Researcher: The target is a DUF3996 domain-containing protein from an unclassified Vibrio, possibly just one domain: MDKKLAVLVVMSSMVTYGTQAEEVTPLAVGFGIDQGFSALIQIDENMNLAIGNDGVAFDYIFKEGVFEGSDFPFTWYVGAGGWVGWDNHGDEFGARLPLGLDWDFATNWDAYAQIHPELSYNTKSDDLELGMGAGVGVRYTF

The starting design is a 91-residue minibinder: NKLEKVIEKLKKLIKLRGEFAEGNVPLPPIAIALSTFVIGVGIDRIKKLKKKEGEEDEEEKEKKLDKLEKLIDISLEIYEEIKEEIEEEKQ

How does it sit?

Modeller: The structures and binding effects here may be plausible, but all are computed and none measured. The binder's second helix lies across the target's strands. Its Pro29 and Ile30 meet target Phe62, Ala33 rests against Gly81, and Phe37 and Val41 contact Phe93 and Tyr121. Further along, binder Asp44 hydrogen-bonds to Tyr121, while Arg45, Lys48 and third-helix Lys64 engage target Asp126.

Researcher: What happens with A33W and D44W together?

Modeller: The predicted effect is strongly negative. Trp33 extends from target Gly81 to Ala80, but binder Pro29 loses target Tyr60 and Ile30 loses Leu97. Trp44 still touches target Tyr121, without the aspartate's hydrogen bond. The bulky rings may unseat the helix, though neither can be blamed individually.

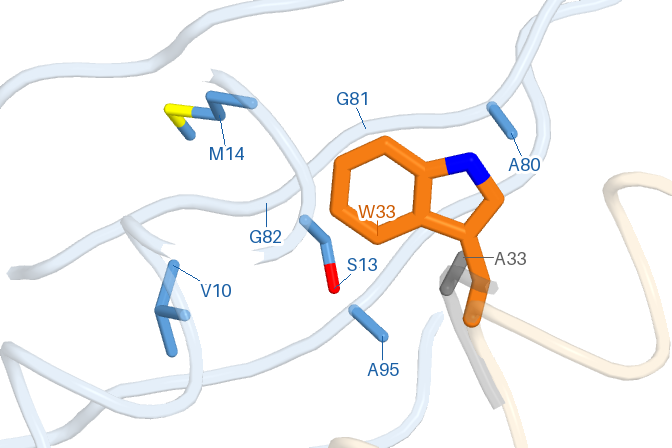
A33W near target Ala80, Gly81 and Gly82, with the old side chain gray, the new one orange and target residues blue. Only one of the repeated predictions is pictured each time, with dashes for its possible hydrogen bonds; only those that persist from model to model count as bonds in the text.

Researcher: What about I30V?

Modeller: Predicted binding is essentially unchanged. Valine is one carbon shorter but keeps the hydrophobic contacts with target Phe62 and Leu97. The starting sequence remains the working design.

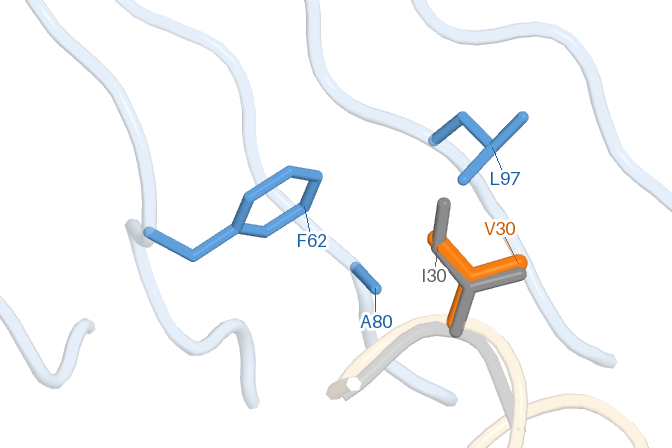
I30V beside target Phe62, Ala80 and Leu97.

Researcher: How does D44Q fare?

Modeller: It is expected to hurt. Glutamine removes a negative charge near target Asp126, which might seem useful, but it loses the hydrogen bond to target Tyr121. Asp126 also switches its salt bridge from binder Lys48 to Arg45. The hydrogen bond may be worth more than relief from repulsion.

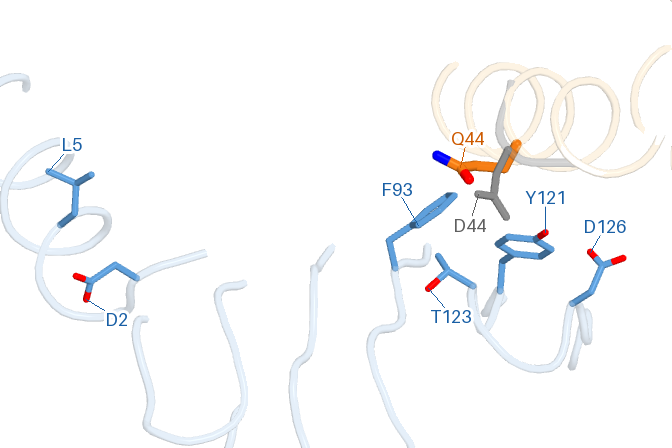
D44Q near target Tyr121, Thr123 and Asp126.

Researcher: And G40M with V41K?

Modeller: The modelled interaction gets much weaker, with no reliable placement of the binder. In the working design, Gly40 grazes target Phe93, and Val41 lies against Phe93 and Tyr121. Burying a lysine's charge there could be costly, but this candidate cannot separate the two mutations.

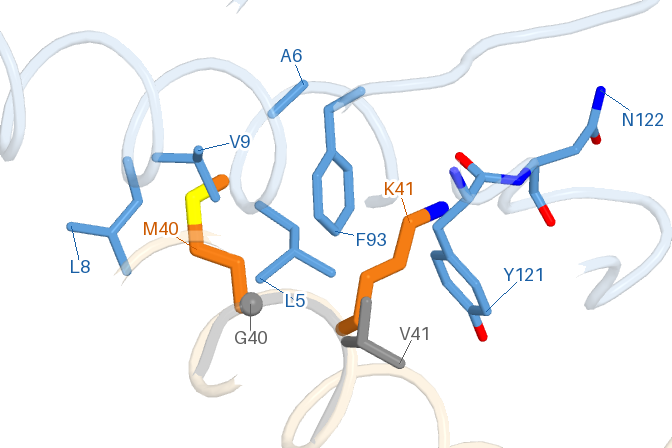
G40M and V41K laid onto the earlier pose, near target Phe93 and Tyr121.

Researcher: What does R17I do?

Modeller: It is predicted to destabilize the complex. Neither residue at this first-helix position makes lasting contact with the target, so the contacts don't explain the loss.

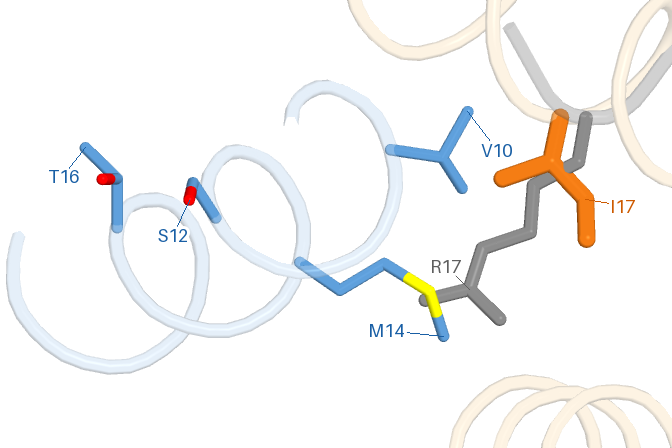
R17I with target Val10, Ser12, Met14 and Thr16.

Researcher: How about D44Y?

Modeller: The predicted effect is negative. Tyrosine leans against target Tyr121 and Thr123, and binder Arg45 trades its hydrogen bond to the Asp126 backbone for a salt bridge. Like tryptophan and glutamine, tyrosine loses the hydrogen bond to Tyr121, suggesting that the short carboxylate suits this spot. Asp44 stays.

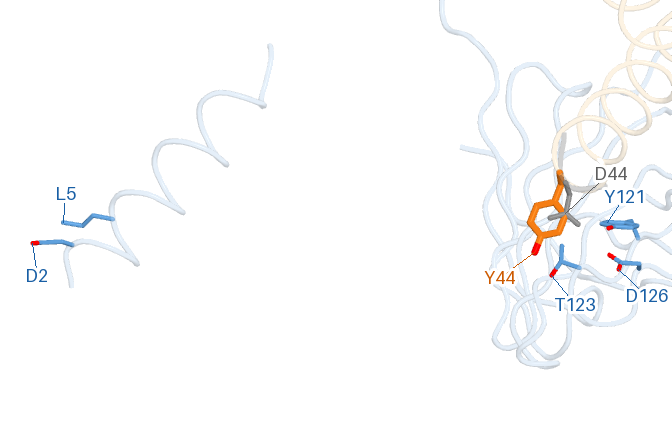
D44Y near target Tyr121, Thr123 and Asp126.

Researcher: What follows from F37K?

Modeller: It is expected to hurt badly, and the binder has no dependable pose. The Phe37 ring normally covers target Phe93, Gly94, Ala95, Leu119, Ser120, Tyr121 and Leu128. A flexible, charged lysine is probably a poor substitute on that largely nonpolar patch.

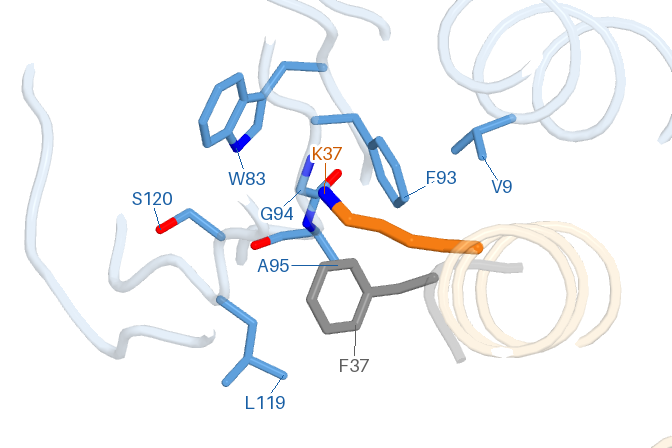
F37K laid onto the earlier pose, near target Phe93, Gly94, Ala95 and Leu119.

Researcher: And A33L with F37N?

Modeller: This pair is predicted to destabilize the complex severely, again leaving its arrangement uncertain. Asparagine puts a small polar group where the ring was, while leucine adds bulk facing target Gly81. Losing Phe37 could be enough, judging by F37K, so leucine's share is unknown.

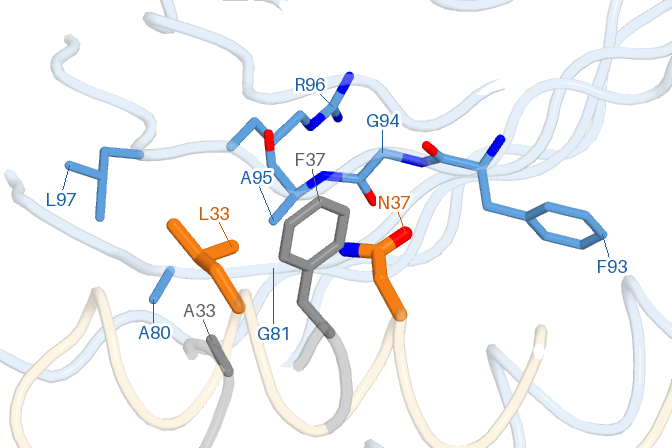
A33L and F37N near target Gly81, Phe93, Gly94 and Ala95.

Researcher: What about A33S with R45M?

Modeller: The modelled interaction gets stronger. Serine stays small and adds a hydroxyl that hydrogen-bonds to the backbone of target Gly81. Methionine gives up arginine's hydrogen bond to the Asp126 backbone and only brushes target Tyr121, Asp126 and Leu128, while binder Lys64 settles against Asp126. Either mutation could account for the gain. Both enter the working design.

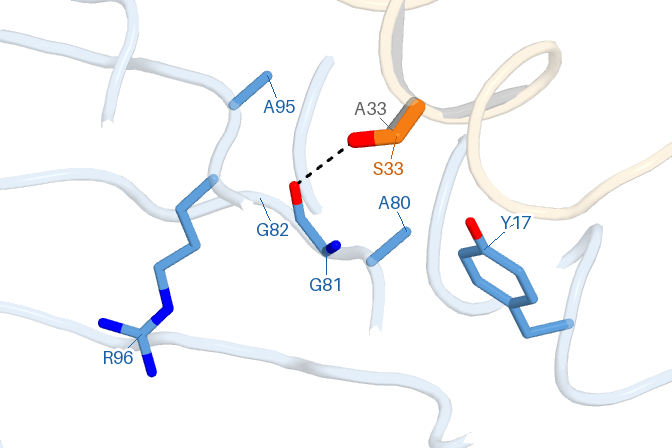
A33S near target Ala80, Gly81 and Gly82.

Researcher: How does K48E with L68Q compare?

Modeller: The predicted effect is strongly negative, and no trustworthy pose emerges. Binder Lys48 had a hydrogen bond to the target's Thr123 backbone and a salt bridge with Asp126, which glutamate would probably repel. Glutamine also makes a light third-helix contact with target Leu128 polar. Either change may contribute.

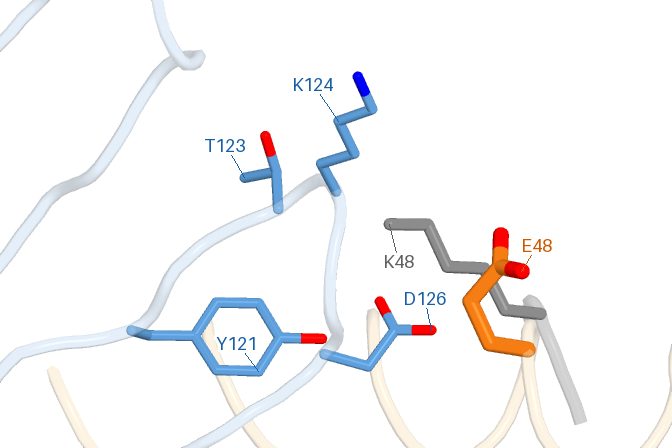
K48E near target Thr123, Lys124 and Asp126.

Researcher: And K47A with L68M?

Modeller: Together they are expected to hurt. Binder position 47 has no persistent target contact either way, and methionine at 68 skims target Leu128 much as leucine does. The contacts offer no clear reason.

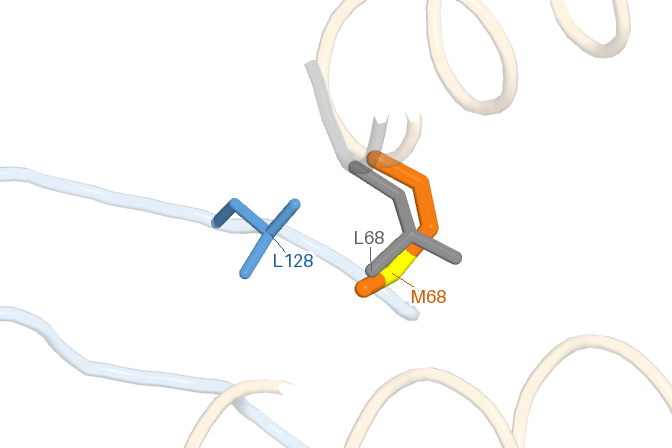
L68M beside target Leu128.

Researcher: What does E84K do?

Modeller: It leaves the modelled interaction about the same. This third-helix position is away from the target, which probably explains why reversing its charge matters little. The working design keeps Glu84.

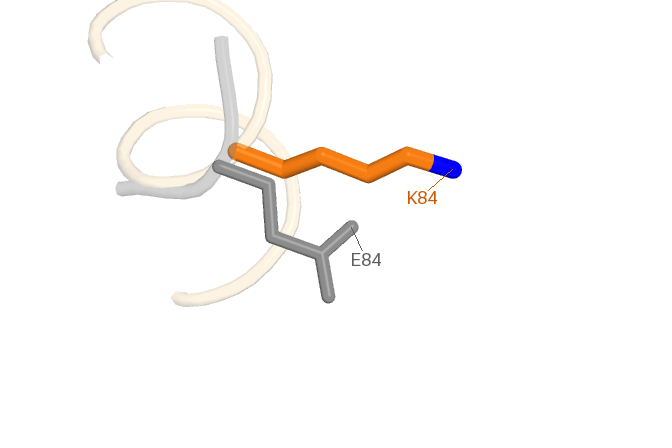
E84K, with no target residue close enough to be drawn.

Researcher: How about V41A?

Modeller: It is predicted to stabilize the complex. Alanine gives up valine's contact with target Leu128 but keeps Phe93 and Tyr121. The backbone of binder Met45 now hydrogen-bonds to Tyr121, Lys52 forms a salt bridge with target Asp126, and Lys64 reaches target Asp127. The smaller side chain may let the helix settle closer. Ala41 joins Ser33 and Met45 in the working design.

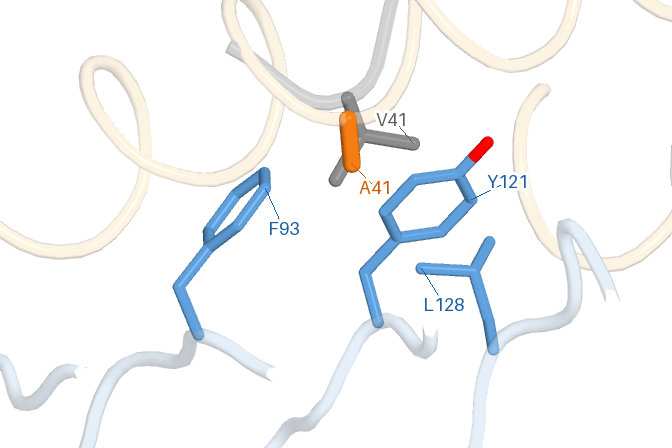
V41A among target Phe93, Tyr121 and Leu128.

Researcher: What happens with G40F?

Modeller: The predicted effect is neutral. Phenylalanine makes fuller contact with target Phe93 than glycine does, showing that there is room for a ring here, yet the added contact brings no clear benefit. Gly40 stays.

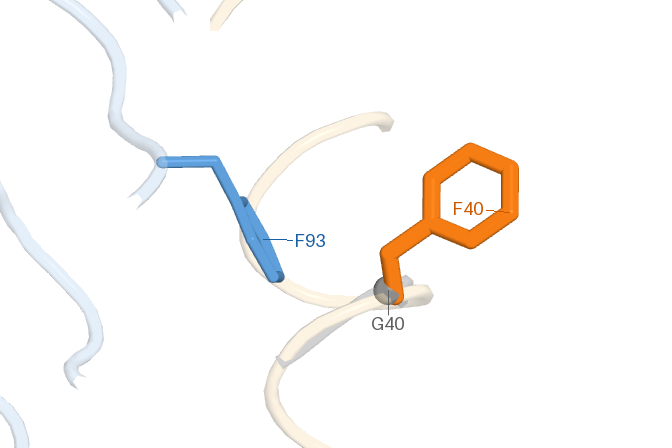
G40F beside target Phe93.

Researcher: And I32V?

Modeller: Little change is expected. Although this residue is on the second helix, neither isoleucine nor valine holds a contact with the target. The mutation is not kept.

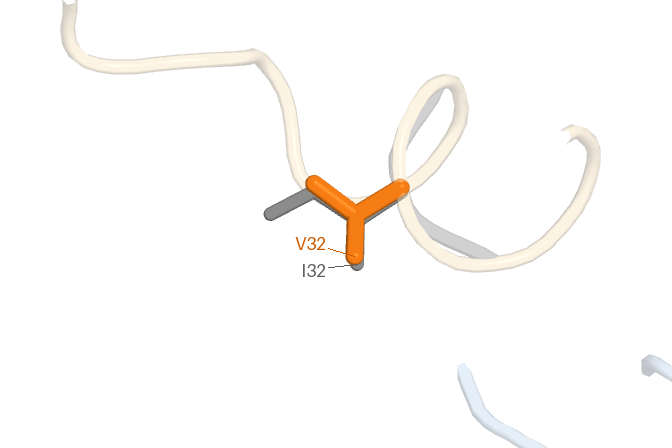
I32V with the old binder laid onto the new pose and no target residue close enough to be drawn.

Researcher: What about K48A with K64N?

Modeller: The modelled interaction gets far weaker. Binder Lys48 and Lys64 hydrogen-bond to the target backbone at Thr123 and Ser125 respectively, and both lie against Asp126. Their shorter, uncharged replacements lose those bonds and scarcely reach the aspartate. Length and positive charge probably suit this acidic stretch, though the loss cannot be assigned to either lysine alone.

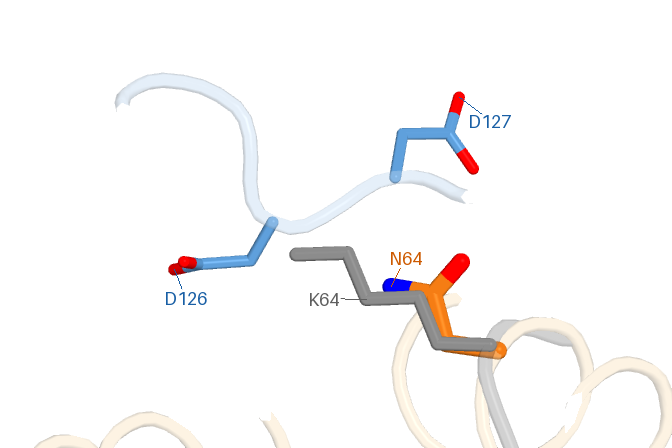
K64N near target Asp126 and Asp127, with the old binder laid onto the new pose.

Researcher: How does A41G fare?

Modeller: It is expected to hurt. Without alanine's methyl group, contact with target Phe93 and Tyr121 becomes faint, and glycine may also loosen the helix. Alanine seems to fill the space that glycine leaves open without the bulk of valine, so it stays.

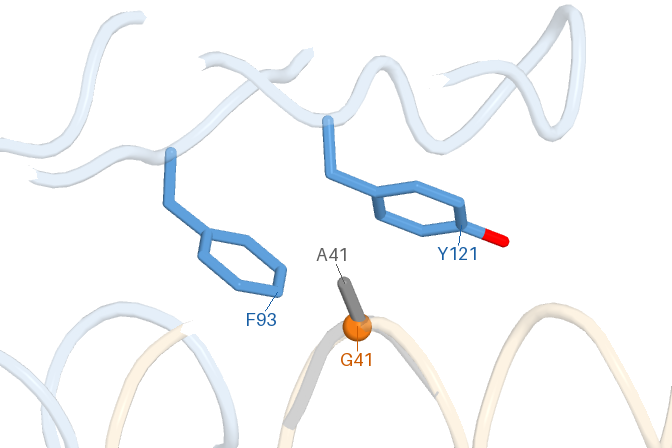
A41G near target Phe93 and Tyr121, with the old binder laid onto the new pose.

Researcher: What does K67M do?

Modeller: The predicted effect is strongly negative, and the binder's position becomes uncertain. From the third helix, Lys67 forms a salt bridge with target Asp127, hydrogen-bonds to the Leu128 backbone and rests against that leucine. Methionine offers a similar nonpolar stalk without the charged tip, so the polar interactions are probably what matters.

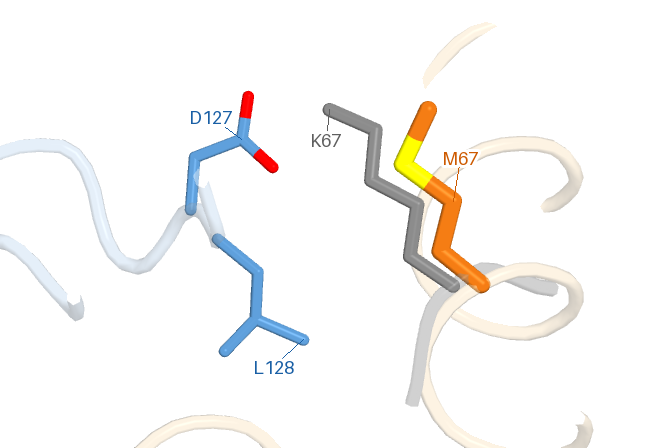
K67M laid onto the earlier pose, near target Asp127 and Leu128.

Researcher: And K48R with K51E?

Modeller: Predicted binding hardly shifts. Arginine preserves the positive charge, the hydrogen bond to the target's Thr123 backbone and the contact with Asp126. Binder position 51 has no regular target contact as either residue. Neither mutation is carried forward.

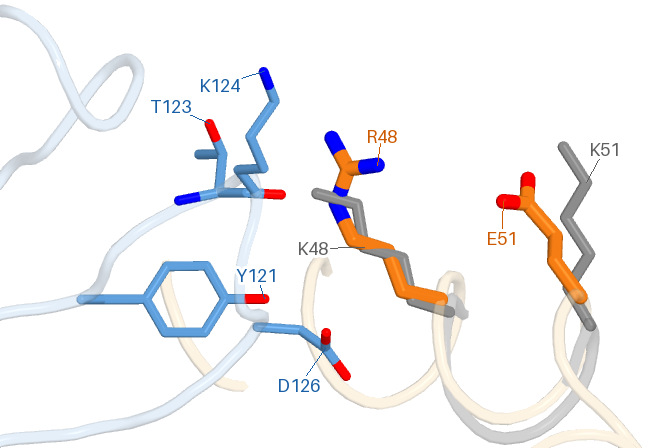
K48R and K51E with target Tyr121, Thr123, Lys124 and Asp126.

Researcher: Which design comes out best overall?

Modeller: The one carrying A33S, V41A and R45M, which is predicted to bind far better than the start and has a confidently modelled interface: NKLEKVIEKLKKLIKLRGEFAEGNVPLPPIAISLSTFVIGAGIDMIKKLKKKEGEEDEEEKEKKLDKLEKLIDISLEIYEEIKEEIEEEKQ

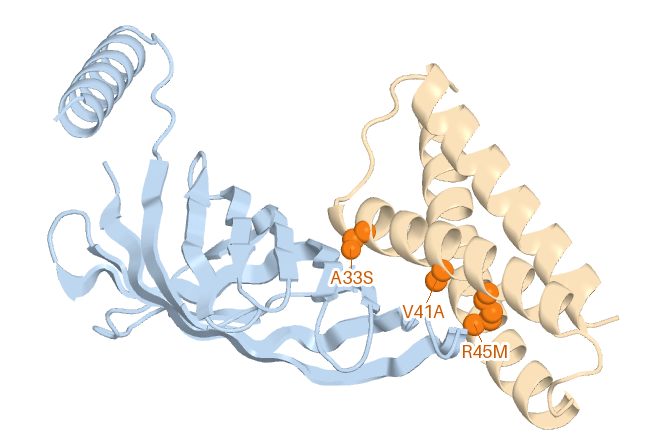
The whole final complex, with the target pale blue, the binder pale orange and side chains that differ from the start as orange spheres.

Researcher: So what does this target want from a binder?

Modeller: The predictions favor a helix with an aromatic anchor and small side chains on either side. Binder Phe37 covers the patch around target Phe93, Leu119 and Tyr121. Alanine at 41 does better than valine or glycine. At 33, serine reaches the target's Gly81 backbone, though its benefit is seen only together with Met45. Pro29 and either isoleucine or valine at 30 supply nonpolar contact with target Phe62.

Further along, the predictions favor Asp44 for its hydrogen bond to target Tyr121, and long, positive side chains facing the target's Thr123 to Leu128 stretch. Lys67 has the clearest individual support, while the evidence for Lys64 and for lysine or arginine at 48 comes from paired mutations. Binder Leu68 and Leu71 add nonpolar contact with target Leu128.

Avoid charged or small polar residues at 37, replacing Asp44, and stripping positive charge from around target Asp126 and Asp127. Bulk at 33 and lysine at 41 are also suspect, although each appears only alongside another mutation.